# A minibinder for an archaeal head-tail adaptor protein

The binder covers a surface of the archaeal head-tail adaptor protein made of several strands, their adjoining loops and a helix near the amino terminus. It is a 65-residue minibinder that meets this surface with its first two helices.

Target sequence: MSDQSFTDLLTQTATILSRTYNSGDIDRFGVPTETIAETEASEPCLIQNLGQTIEFSVKGKSELATYLGFFKVTANISLDSIVIFNNVKYQVINIDDAAGQNHHYEVYLKKMENN

Starting binder: DSFKERSKAFKELFDAGYDLALKSKNGKEKKRLLKAREIQLDYAKKYLDSDSLKEIEEKVKELKQ

Predicted starting complex, target first:
């Protein structure tokens, strides 16, 4: 399978923010609360509302994903990343390597609250 | 043409996730993977001819059984 053909299916673009964690503090959701540096990548994607919530256990805490994103396996995205799409920030809750064939990532996302 | 190549790529993307759903031994994981296939199906209607779409629709039906 050609990566270019797959990339053509990913018609949306998200900004992926990755942060260097150095304080030892991690919030309830496993997101680093402090950064020294922030890196930014623009990644093709396909992000869709799940139409329901899917619960994950992240570092012993319950997290509810409401969005699903499809990304290339070469995407610079990890569990520490923040995904920005249409000016909305999403926390990465889970990353599935579909079929274990290094084909694509299925990334579960939660809309971040600004409380 | 490029449409047929895109349809093939989409079907291969769907099949990768479909196989993962079939092999899953965890009920929550299986439901998650099935939901992902249903989301892909919504997009398939924009990218695939009707014959390819029927194949994918049948696979989703089989997965729910």
């Amino acid at each position: 399978m050609s990566d270019q053909s797959f990339t053509d299916l990913l018609t949306q673009t998200a900004t992926i923010l990755s942060r260097t964690y150095n304080s030892g503090d991690i919030d309830r959701f496993g997101v680093p609360t402090e950064t020294i540096a922030e890196t930014e990548a623009s990644e093709p994607c396909l992000i869709q509302n799940l139409g329901q919530t899917i619960e994950f256990s992240v570092k012993g805490k319950s997290e509810l994903a409401t969005y699903l994103g499809f990304f290339k396996v070469t995407a610079n995205i990890s569990l520490d990343s923040i995904v920005i799409f249409n000016n909305v920030k999403y926390q990465v809750i889970n990353i599935d390597d579909a079929a274990g064939q290094n084909h694509h990532y299925e990334v579960y996302l939660k809309k971040m609250e600004n409380n | 043409d490029s449409f047929k190549e895109r349809s093939k790529a989409f079907k291969e993307l769907f099949d990768a996730g479909y196989d993962l759903a079939l092999k899953s031994k965890n009920g929550k994981e299986k439901k998650r993977l099935l939901k992902a296939r249903e989301i892909q199906l919504d997009y398939a209607k924009k990218y695939l001819d009707s014959d390819s779409l029927k194949e994918i629709e049948e696979k989703v039906k089989e997965l729910k059984q």

All structures and shifts in binding described here come from a computer model that evaluates predicted interfaces, and none is measured. Each mutant is made from the best design so far, the incumbent, and compared with it.

## Helix 2 and the target's strands

Q: What does glutamine in place of Arg32, on binder helix 2, do?

A: Predicted affinity is lower. Arginine lies against target Ile54, Phe56 and Tyr108 and forms a salt bridge with Asp96. Glutamine is shorter and uncharged, so it cannot make that bridge, and the mutant has no reliable placement on the target.

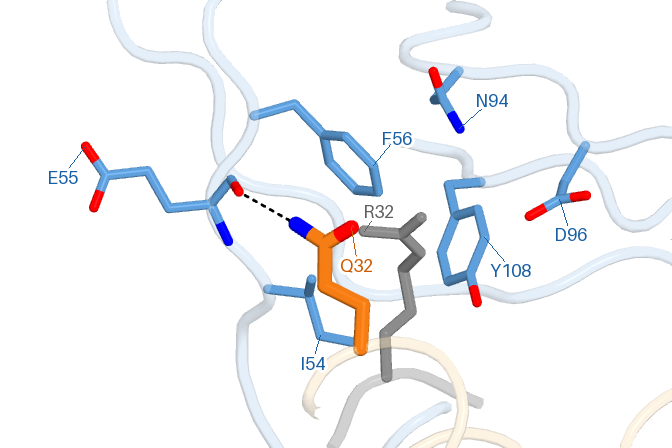
Glutamine (orange) in place of Arg32 (gray), with target residues including Phe56, Asp96 and Tyr108 in blue. These views use one predicted model apiece and draw its polar contacts as dashes; the discussion ignores those that don't recur across predictions.

Q: How does leucine in place of Arg37, on the same helix, compare?

A: It lowers predicted affinity. Arg37 pairs with target Glu106, to which leucine offers only hydrocarbon. Losing the salt bridge is the likely cause, though the mutant's binding geometry is uncertain.

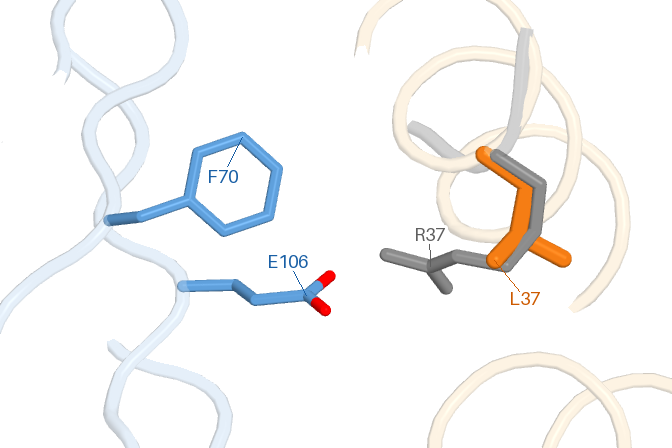
Leucine in place of Arg37, overlaid on the incumbent's pose, with target Phe70 and Glu106.

Q: What about lysine in place of Arg32?

A: Predicted affinity is lower, and no trustworthy pose emerges. Lysine keeps the positive charge but lacks arginine's flat guanidinium group, which may suit both target Asp96 and the neighboring aromatic rings.

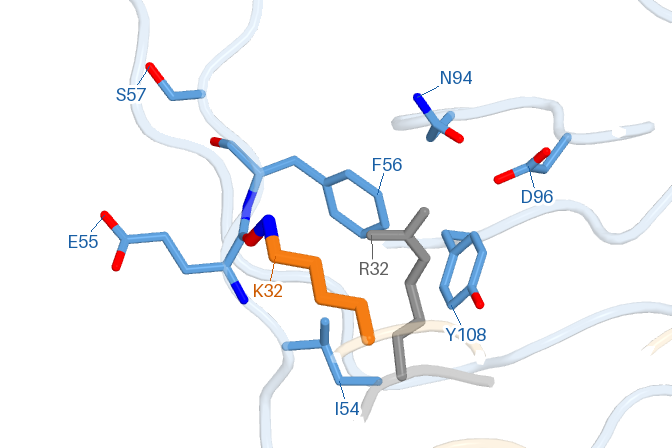
Lysine in place of Arg32, with target Ile54, Phe56, Asp96 and Tyr108.

Q: And tyrosine in place of Arg32?

A: This mutant also has lower predicted affinity, and its position on the target is unresolved. A ring could in principle pack against target Phe56 and Tyr108, as arginine does, but brings no charge to pair with Asp96.

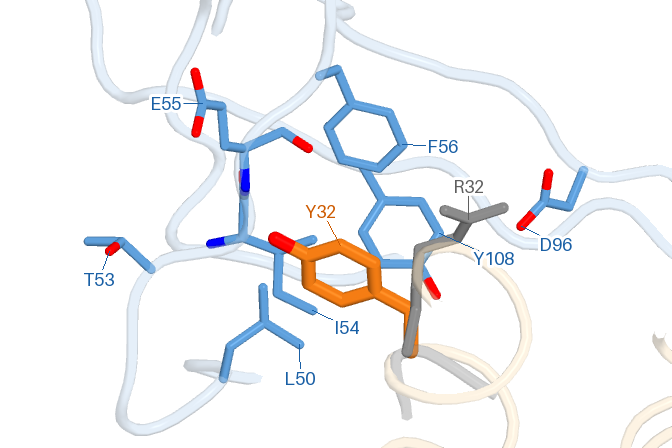
Tyrosine in place of Arg32, overlaid on the incumbent's pose, with target Phe56, Asp96 and Tyr108.

Q: What follows from aspartate in place of Arg32?

A: Predicted affinity again comes out lower, without a dependable pose. Aspartate would put a short, negative side chain near target Asp96. Taken together, the replacements suggest that this site needs arginine's charge, reach and shape at once. The starting design remains the incumbent.

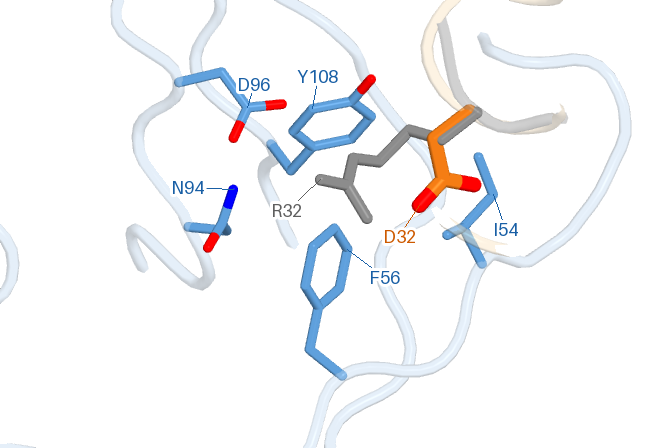
Aspartate in place of Arg32, overlaid on the incumbent's pose, with target Phe56, Asp96 and Tyr108.

Q: Farther along helix 2, what does methionine in place of Tyr43 do?

A: Predicted affinity is much higher, and this mutant becomes the incumbent. Tyrosine rests on target Leu46 and Gln48 and hydrogen-bonds to the latter. Methionine touches both without the bond, while binder Leu13 gains contact with target Leu9. A slimmer, flexible side chain may let the helices settle better, though the contacts alone do not explain so large a gain.

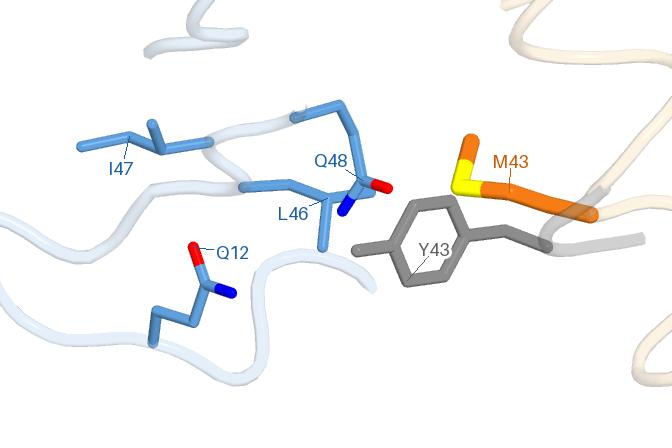
Methionine in place of Tyr43, with target Gln12, Leu46, Ile47 and Gln48.

## Across both binder helices

Q: With Met43 carried forward, how does isoleucine in place of Leu13, on helix 1, fare?

A: Its predicted affinity is much lower. Leucine sits among target Phe6, Leu9, His103 and His104, and isoleucine keeps all but Leu9. The two are equal in size, so shape probably matters: isoleucine branches next to the backbone, which alters its reach and suits a helix less well.

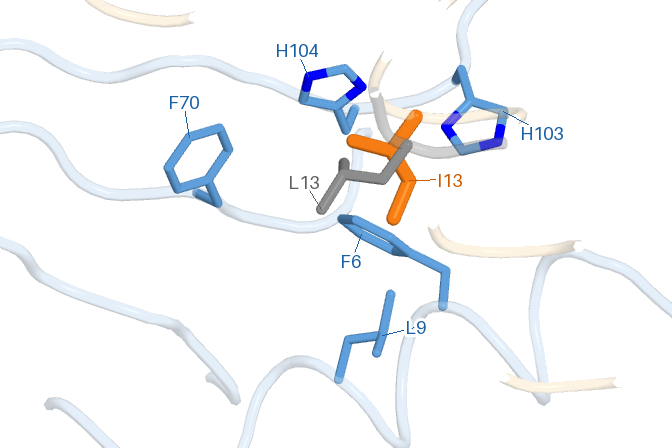
Isoleucine in place of Leu13, with target Phe6, Leu9, Phe70, His103 and His104.

Q: What is the effect of aspartate in place of Gln40, on helix 2?

A: Predicted affinity falls far lower. Glutamine lies against target Phe70, whereas the mutant cannot be placed with confidence. A shorter, charged side chain would plausibly pack poorly on that ring and be costly to bury.

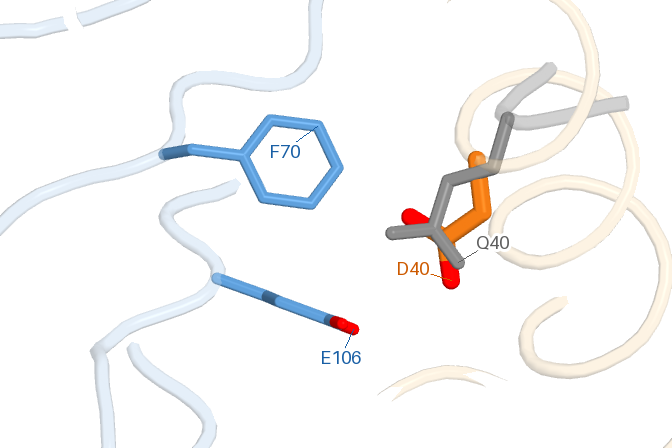
Aspartate in place of Gln40, with target Phe70 and Glu106.

Q: What about valine in place of Lys8, on helix 1?

A: Predicted affinity is about the same, so lysine stays. It only grazes target Met1, and valine makes no consistent contact, suggesting that this position contributes little to the interface.

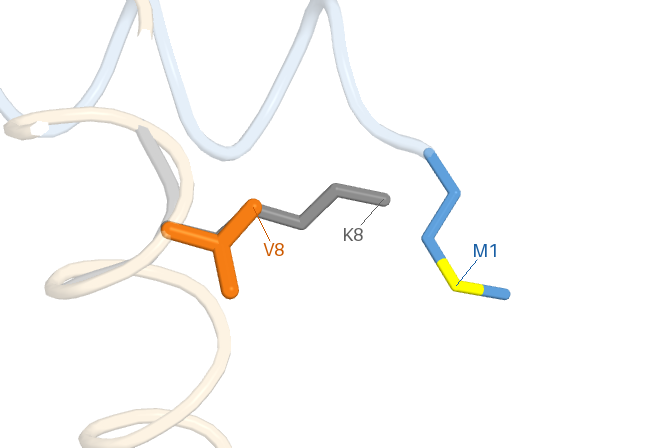
Valine in place of Lys8, with target Met1.

Q: How does histidine in place of Lys35, on helix 2, compare?

A: It leaves predicted affinity essentially unchanged and is not kept. Lysine hydrogen-bonds to the backbone of target Leu50 and leans on Leu50 and Gln52. Histidine keeps the backbone bond and the Gln52 contact, trading packing on Leu50 for a hydrogen bond to Gln52. Elsewhere, binder Glu12 leaves target Met1, binder Leu13 leaves target Leu9, and the backbone of binder Arg32 loses its bond to target Tyr108. Gains and losses may cancel.

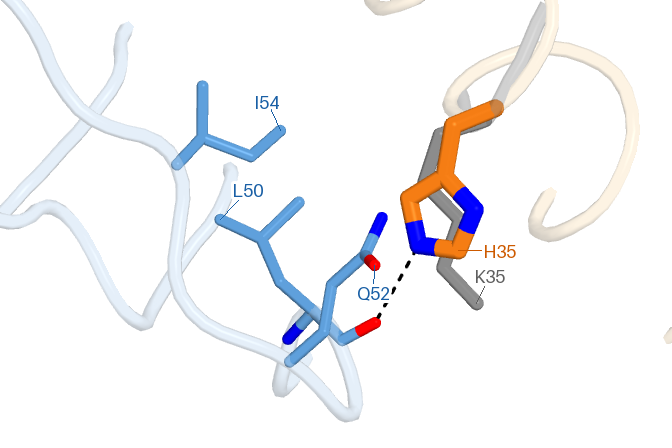
Histidine in place of Lys35, with target Leu50, Gln52 and Ile54.

Q: What happens with lysine in place of Leu13?

A: Much lower predicted affinity results. Lysine retains target Phe6, His103 and His104 and adds a hydrogen bond to the His103 backbone, but loses Leu9. Binder Leu20 and Met43 gain target Ala99 and Phe70, respectively, while target Asp96 loses both its contact with binder Leu33 and the nearby like charge of binder Glu29. The cost of burying a charge probably outweighs the new contacts.

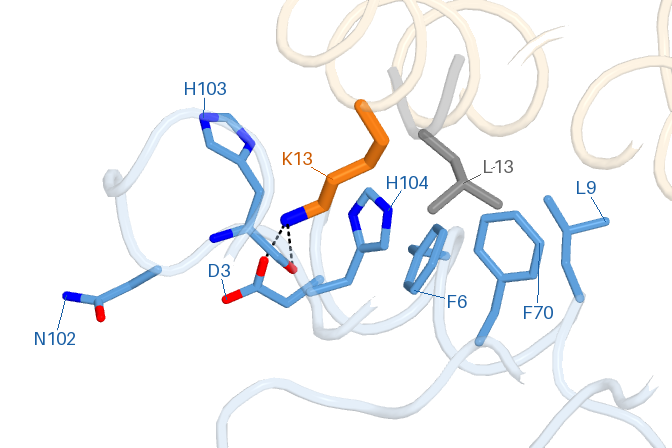
Lysine in place of Leu13, with target Phe6, Leu9, His103 and His104.

## The binder's amino terminus and helix 1

Q: What does serine in place of Asp1, in the loop that starts the chain, do?

A: Predicted affinity is far higher, making this the new incumbent. Aspartate has no stable partner, whereas serine hydrogen-bonds to target Asp8 through both its side chain and its backbone. Removing a negative charge likely lets the terminus approach that acidic residue.

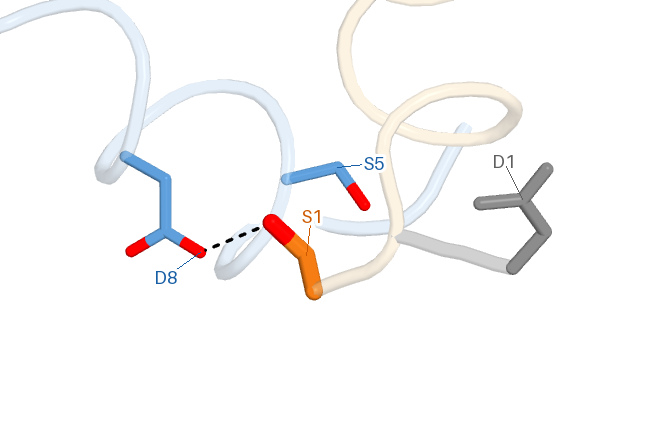
Serine in place of Asp1, with the earlier binder overlaid on the new pose beside target Ser5 and Asp8.

Q: With Ser1 and Met43 present, how does phenylalanine in place of Leu13 fare?

A: The mutant has higher predicted affinity and takes over as incumbent. Phenylalanine keeps target Phe6, Leu9, His103 and His104 and also reaches Phe70. Binder Ile39 gains target Phe70 too, although binder Ser1 loses its backbone bond to target Asp8. The larger, uncharged ring seems to fill this aromatic-rich site better than leucine, isoleucine or lysine.

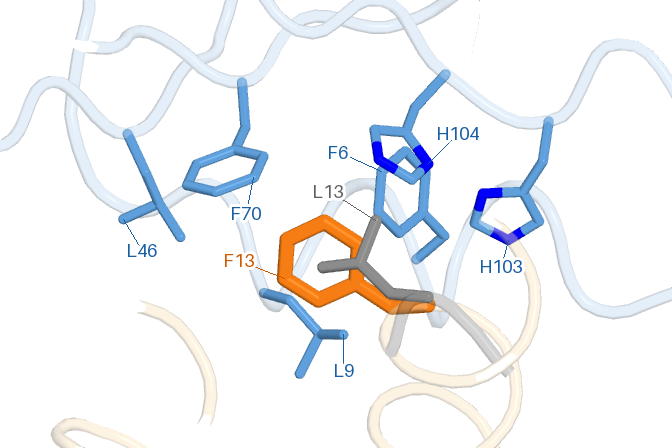
Phenylalanine in place of Leu13, with target Phe6, Leu9, Phe70, His103 and His104.

Q: And glutamine in place of Glu5, on helix 1?

A: There is no appreciable shift in predicted affinity, and the incumbent stands. Either side chain merely brushes target Ser5, so the charge here appears to matter little.

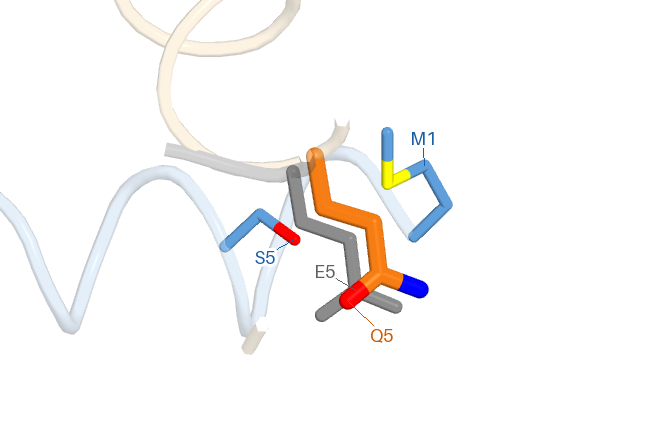
Glutamine in place of Glu5, with target Met1 and Ser5.

## The center of helix 2

Q: What comes of serine in place of Ile39?

A: Predicted affinity is much lower. Isoleucine spans target Gln48, Leu50, Leu68 and Phe70, while serine offers only a hydrogen bond to Gln48. Binder Met43 also loses target Gln48, and binder Glu29 no longer sits close to target Asp96. Neither the new bond nor the eased repulsion seems to repay the lost hydrophobic packing.

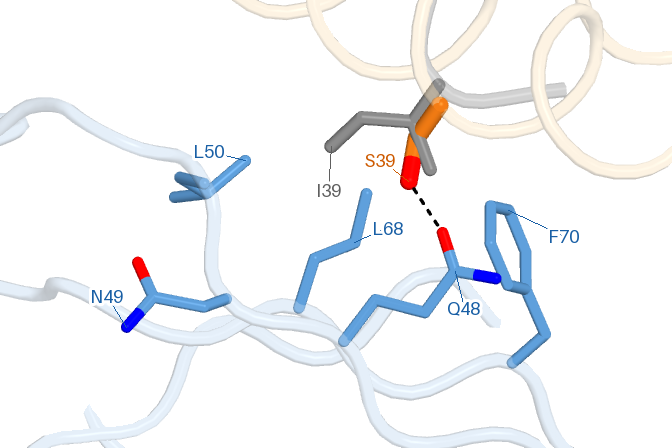
Serine in place of Ile39, with target Gln48, Leu50, Leu68 and Phe70.

Q: How does tyrosine in place of Ala36 compare?

A: It gives far lower predicted affinity. Alanine lightly touches target Leu68, Phe70, Glu106 and Tyr108. There is probably too little room among them for a tyrosine ring, though the mutant yields no reliable structure to confirm this.

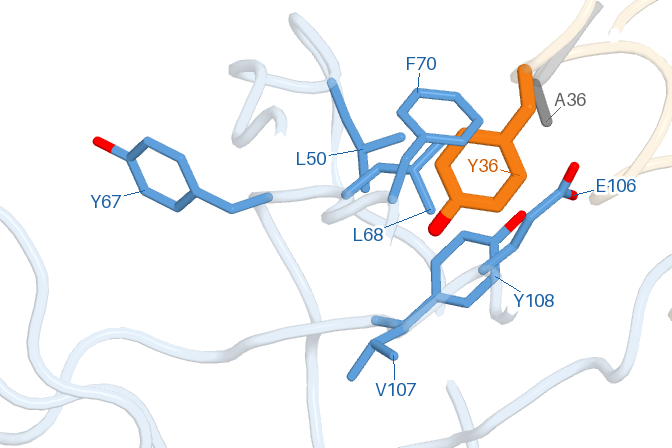
Tyrosine in place of Ala36, overlaid on the incumbent's pose, with target Leu68, Phe70, Glu106 and Tyr108.

## The whole interface

The best design carries serine in place of Asp1, phenylalanine in place of Leu13 and methionine in place of Tyr43. Its predicted affinity is much higher than that of the starting design, and its interface is modelled with confidence.

Final binder: SSFKERSKAFKEFFDAGYDLALKSKNGKEKKRLLKAREIQLDMAKKYLDSDSLKEIEEKVKELKQ

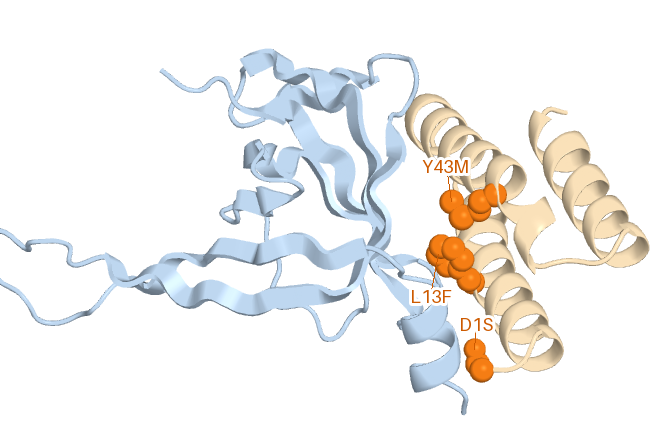
The final complex, with the target pale blue, the binder pale orange and the side chains that differ from the start as orange spheres.

The predictions favor a closely fitted hydrophobic center. Binder Phe13 occupies the site around target Phe6, Leu9, Phe70, His103 and His104, binder Ile39 covers target Leu50, Leu68 and Phe70, and the flexible binder Met43 lies over target Leu46 and Gln48. Beside them, the binder does better with a small side chain at 36 and neutral glutamine at 40.

Around that center, the predictions favor partners for the target's acids: arginine at binder position 32 for Asp96, arginine at 37 for Glu106, and serine at 1 for Asp8. Binder positions 5, 8 and 35 tolerate the changes tried. The things to avoid are replacing either arginine, isoleucine or lysine at 13, a small polar residue at 39, aspartate at 1 or 40, and a bulky ring at 36.